Binder variants against a Fundidesulfovibrio NifU N-terminal domain protein

The target is the NIF system FeS cluster assembly NifU N-terminal domain-containing protein from Fundidesulfovibrio.

Target sequence: MVMQSDASGPELKPLDAFTSRVVYGSTFCKRPIDLQILIRNDTVEDVGGAVECPYSRQWLAALIQAAKGKDLDAAWSISGDDLRAGITPPEQSGDCVDCDTYVVAAFRLALRKFEKGL

Starting minibinder sequence: RFNFAGLSRDQKRAAMQRESDRLVLRAGGSERVRMIMNRAIEMALNAENGDEFFELVYQAVARRIAA

Folding the sequences together gives this model.
Amino acid sequence: MVMQSDASGPELKPLDAFTSRVVYGSTFCKRPIDLQILIRNDTVEDVGGAVECPYSRQWLAALIQAAKGKDLDAAWSISGDDLRAGITPPEQSGDCVDCDTYVVAAFRLALRKFEKGL
Amino acid sequence: RFNFAGLSRDQKRAAMQRESDRLVLRAGGSERVRMIMNRAIEMALNAENGDEFFELVYQAVARRIAA
């Protein structure tokens, strides 16, 4: 039954084509969050990228599931709480807590960059 | 909301830290909030659109505190 938690969700993979990309890292985590989105017809068609942190990776997978197919207004409204409601949160340890916050912030920044034409 | 334009890296870090400290106080001195915001500052200082990233993290944390 443990293997049925489906905590991983959709696989985070680099996109062949994307509309907007953001990359963030920190001295603490030392692994960047590389997030790509493909927007077509005012809709998030796909989300991809790369992250080596196993905790952030699970939050990014949850983001893909929540965001894919949403129009931009609905996508902007996705919060960390929405991600928590959609999956069993990964077990956090030590200083690796609430990484959904950074994932949502990066996603919203990627949406904003598209809206500004950057 | 925040205006960090024109600040040096050290000035920007200090300004972000002041905003973070205010948020931590609103959260009752929460060590969790302090840890979240300290990491957000480091991420923001190392990123091209760091000012906006910091603001977006700040807003997400503030919303969670208010809930």

All structures and binding effects described here come from computation rather than experiment.

1. R64Y replaces an arginine in binder helix 3 that forms salt bridges with target D81 and D100 and lies near target R84. The binder with R64Y is predicted to underperform the starting design, which remains the running best. The tyrosine only grazes this patch, and losing the charge pairs probably outweighs any relief from repulsion by R84.

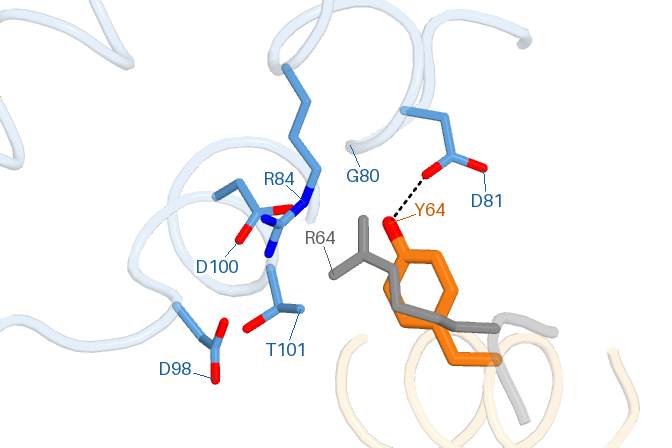
R64Y beside target D81, R84 and D100, with the old side chain gray, the new one orange and target residues blue. Dashes in these pictures mark polar contacts in a single prediction; the text goes by what most predictions agree on, which may be fewer bonds.

2. A60E changes a helix 3 alanine that makes only slight contact with target T101. The mutation is predicted to be strongly affinity-enhancing and is carried forward. E60 packs against target T101, hydrogen-bonds to the G80 backbone and forms a salt bridge with R108. Binder R63 now engages target S79 and D81 and no longer sits near R108, while binder R64 gives up D81. The glutamate appears to fill an unused polar site.

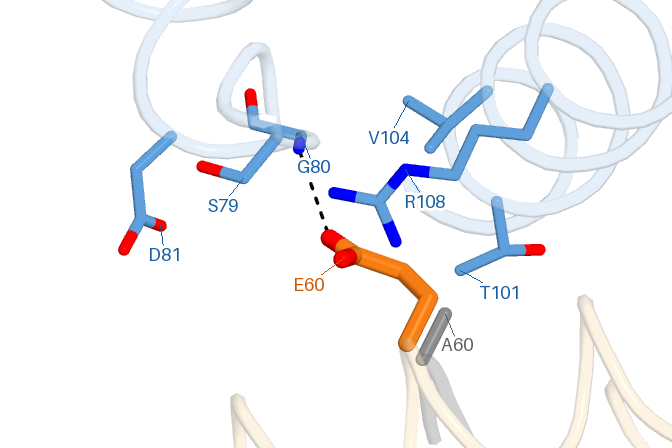
A60E with target G80, T101 and R108.

3. I36Y alters a helix 2 isoleucine that rests against target D98 and Y102, with a backbone hydrogen bond to Y102. The variant shows much poorer predicted binding. Y36 retains these contacts and adds hydrogen bonds to target D98 and T101, while binder R32 loses target V97. The contacts do not readily explain so large a drop, though the ring may be too bulky here.

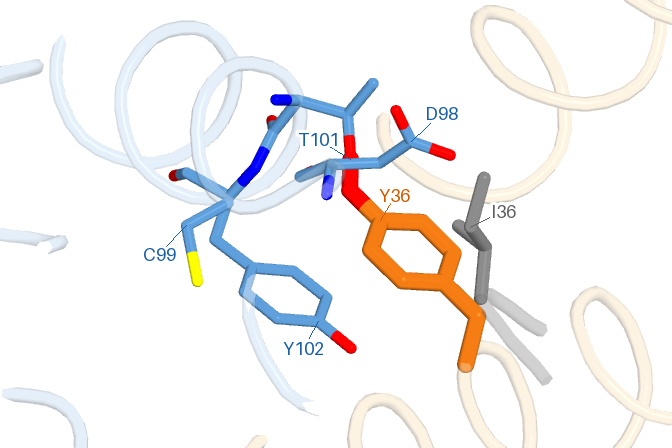
I36Y with target D98, T101 and Y102.

4. E60D shortens the helix 3 glutamate that contacts target G80, T101 and R108. The modelled complex is likely much looser than with the running best. D60 hydrogen-bonds to T101 but reaches neither G80 nor R108. Since the charge is unchanged, side-chain length seems essential to placing the carboxylate.

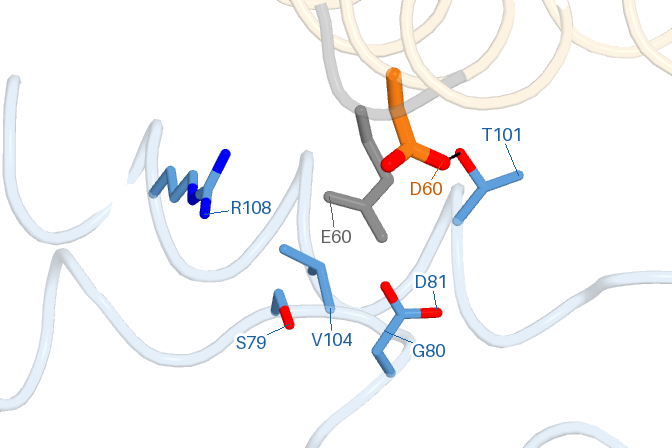
E60D with target G80, T101 and R108.

5. This mutant combines R39Y in helix 2 with F53V and V57W in helix 3. All three original residues touch target Y102, and F53 also meets target Y24 and A105. Under these mutations, the interface is expected to become much weaker. No reliable bound arrangement emerges, so the new contacts are unknown. Disrupted packing around Y102 is plausible, but no single mutation can be blamed.

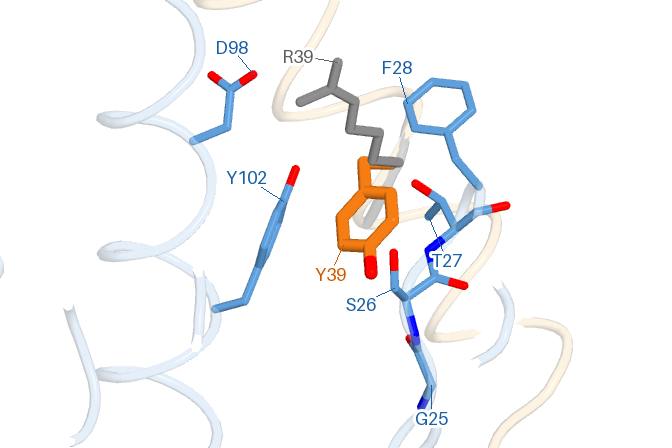
R39Y, laid onto the earlier design's pose, near target T27, F28 and Y102.

6. R32L in helix 2 accompanies L56Y and E60S in helix 3. On the target, V97 meets binder R32; A105, R108 and L109 meet binder L56; and G80, T101 and R108 meet binder E60. This mutant is predicted to stick far worse than the running best. L32 keeps V97 and Y56 takes over the G80 hydrogen bond, but Y56 leaves L109 and S60 scarcely reaches T101. Losing the glutamate is a likely contributor, given E60D.

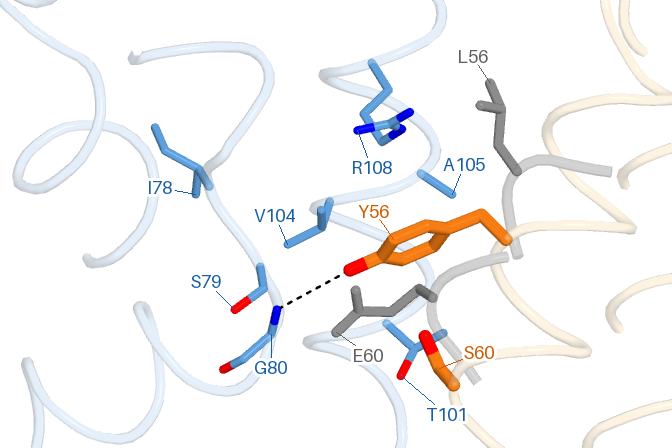
L56Y and E60S with target G80, T101, A105 and R108.

7. N49F changes a binder loop asparagine that lies against target L109. The binder with N49F is predicted to roughly match the running best, and the mutation is not kept. F49 extends its contacts to target K113 and L118, suggesting that extra packing at this edge is worth little.

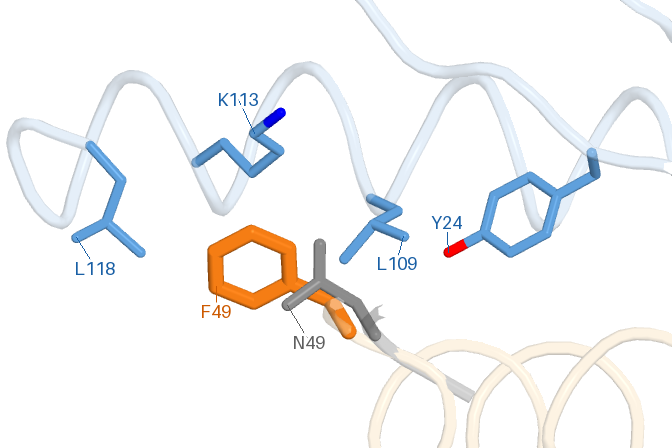
N49F with target L109, K113 and L118.

8. R39N replaces a helix 2 arginine that leans on target Y102. The variant shows better predicted binding and becomes the running best. N39 keeps Y102 and adds target F28, while binder R32 gains packing against target D98. A compact, neutral side chain may fit beside these aromatic residues more easily than a long, charged one.

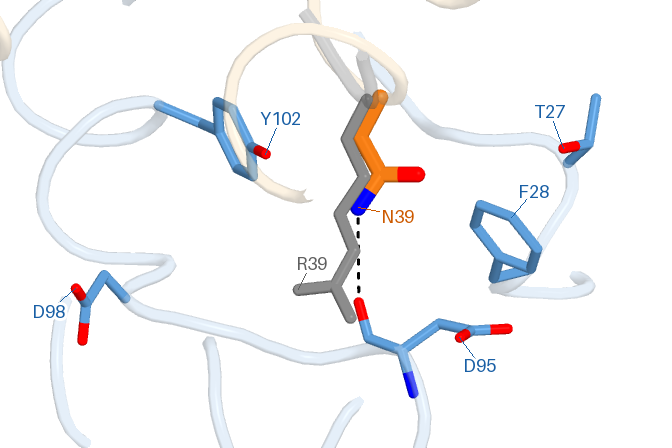
R39N with target F28, D98 and Y102.

9. E52D shortens a helix 3 glutamate that packs against target L109 and R112 and pairs with the charges of R112 and K116. The modelled complex is likely about as tight as with the running best, which stays in place. D52 retains only the R112 salt bridge, so that pairing may be enough at this position.

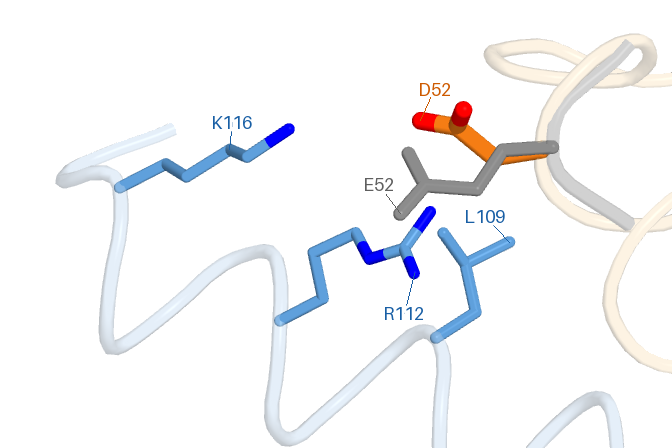
E52D with target L109, R112 and K116.

10. F53Y, L56Q and R63H all lie in helix 3. F53 contacts target Y24, Y102, A105 and A106; L56 contacts target A105, R108 and L109; and R63 contacts target S79 and D81. The modelled complex is likely far looser than with the running best. Y53 trades Y102 and A106 for L109, Q56 hydrogen-bonds to R108 but loses L109, and H63 only brushes D81. Added polarity in a hydrophobic patch and the lost R63 salt bridge may both contribute.

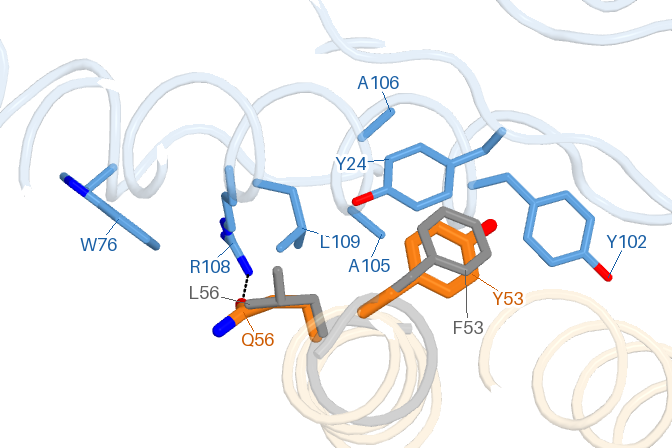
F53Y and L56Q with target Y24, Y102, A105, R108 and L109.

11. M35Y in helix 2 joins E60T and R63N in helix 3. M35 touches target D95 and V97, E60 touches target G80 and T101, and R63 touches target S79 and D81. Under these mutations, the interface is expected to become much weaker. Y35 adds a hydrogen bond to D95, but T60 loses the bond to G80 and N63 has no lasting contact. The helix 3 losses probably dominate, although M35Y is not tested alone.

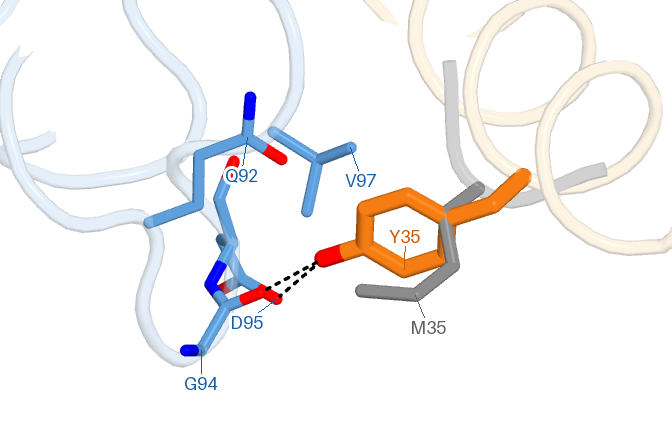
M35Y with target D95 and V97.

12. V57M, E60N and R63Q alter helix 3, where V57 sits against target Y102 and A105, E60 against target G80 and T101, and R63 against target S79 and D81. This mutant is predicted to stick far worse than the running best. M57 adds T101, N60 exchanges the G80 hydrogen bond for bonds to target T101 and R108, and Q63 disengages. Binder F53 also loses target Y102 and A106. Neutral amides seem poor substitutes for the charged residues, though the effects cannot be separated.

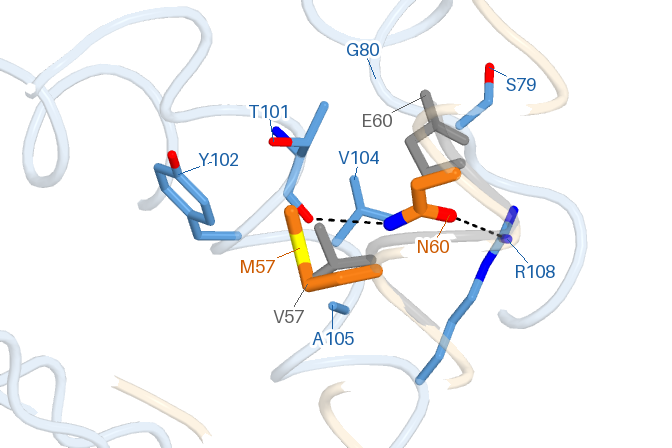
E60N and V57M with target G80, T101, Y102 and R108.

13. R64E reverses the charge of a helix 3 arginine that now pairs with target D98 and D100, near target R84. The binder with R64E is predicted to fall far short of the running best. E64 forms a salt bridge with R84 but lies close to the like charge of D100, and some packing is lost along helix 3. Together with R64Y, this suggests that the largely acidic patch prefers a positive partner.

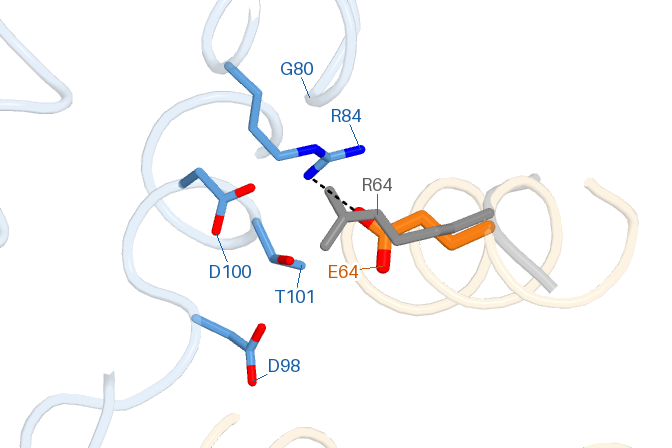
R64E with target R84, D98 and D100.

14. E19H changes a helix 1 glutamate that has no consistent contact with the target. The mutation is predicted to be strongly affinity-reducing. The mutant cannot be placed reliably on the target, and contacts offer no explanation. An effect on the binder's own fold is possible.

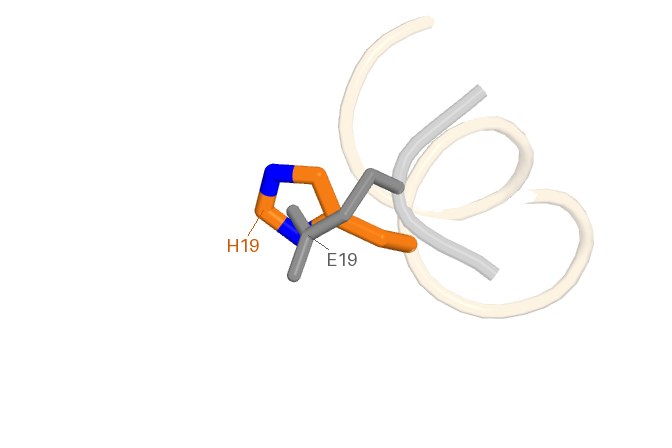
E19H, laid onto the earlier design's pose, with no target residue close enough to draw.

15. R63N on its own replaces the helix 3 arginine that touches target S79 and pairs with target D81. The variant shows poorer predicted binding. N63 makes no lasting contact, although binder E60 and R64 regain salt bridges to target R108 and D81, respectively. These apparently do not make up for the arginine's reach and charge.

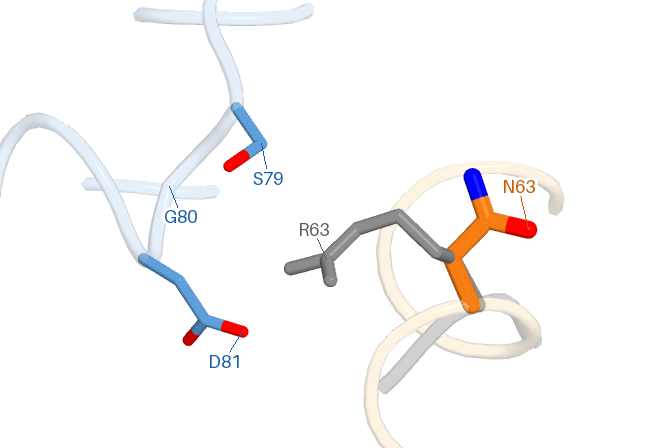
R63N with target S79, G80 and D81.

16. V57F enlarges the helix 3 valine that rests on target Y102 and A105. The modelled complex is likely looser than with the running best. F57 keeps both contacts and adds target T101, but binder I36 loses its packing and backbone hydrogen bond with Y102. The ring may crowd the spot where helices 2 and 3 share that tyrosine.

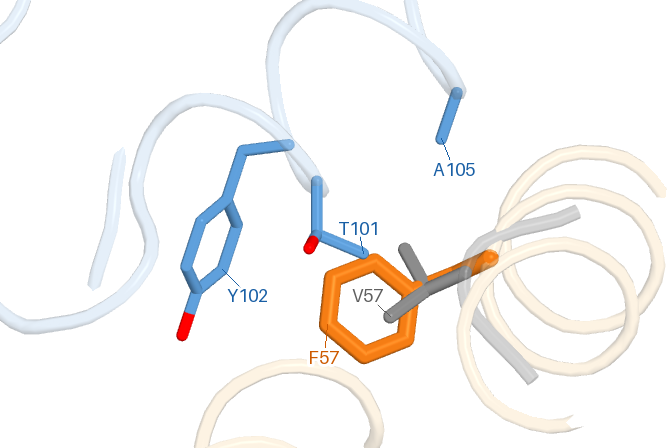
V57F with target T101, Y102 and A105.

17. A47M in the binder loop accompanies E52D and I65V in helix 3. A47 only skims target V23, E52 engages target L109, R112 and K116, and I65 has no regular target contact. Under these mutations, the interface is expected to become stronger, and all three are kept. M47 packs against target Y24, D52 pairs with R112 and K116, and V65 stays out of contact. Binder N39 shifts from target F28 to T27, and binder E60 regains target R108. Because E52D alone changes little, the Y24 contact is a plausible cause, but no mutant isolates it.

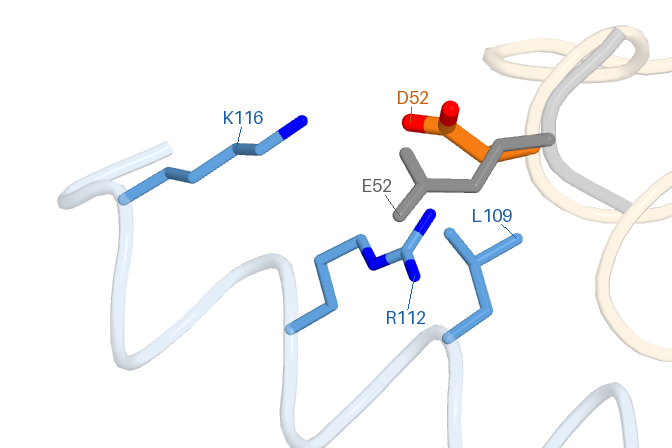
E52D with target L109, R112 and K116.

The best design overall carries R39N, A47M, E52D, A60E and I65V. It has a confidently modelled interface and is predicted to bind far better than the starting design.

Final sequence: RFNFAGLSRDQKRAAMQRESDRLVLRAGGSERVRMIMNNAIEMALNMENGDDFFELVYQEVARRVAA

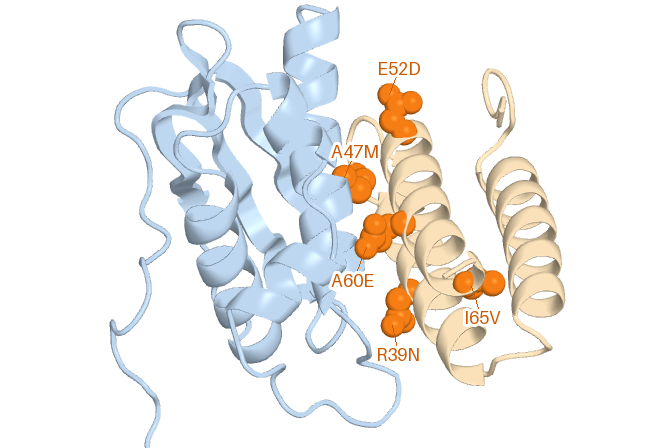
The final complex, with the target pale blue, the binder pale orange and side chains that differ from the start as orange spheres.

The predictions favor a hydrophobic center, in which binder I36, M43, M47, F53, L56 and V57 cover target Y24, Y102, A105, A106 and L109. Isoleucine at 36 and valine at 57 fare better than the aromatic replacements tried, and asparagine suits position 39 better than arginine.

Around this center, the predictions favor complementary charges along helix 3. Position 60 calls for glutamate, long enough to reach the target's G80 backbone and R108. Positions 63 and 64 call for arginines facing target D81 and D100, while position 52 accepts either acidic residue opposite target R112. The predictions argue against shortening E60, removing the positive charge at 63 or 64, or assuming that a residue outside the interface, such as binder E19, is free to change. Less firmly, since the evidence comes from combined mutations, they also disfavor added polarity at binder positions 53 and 56.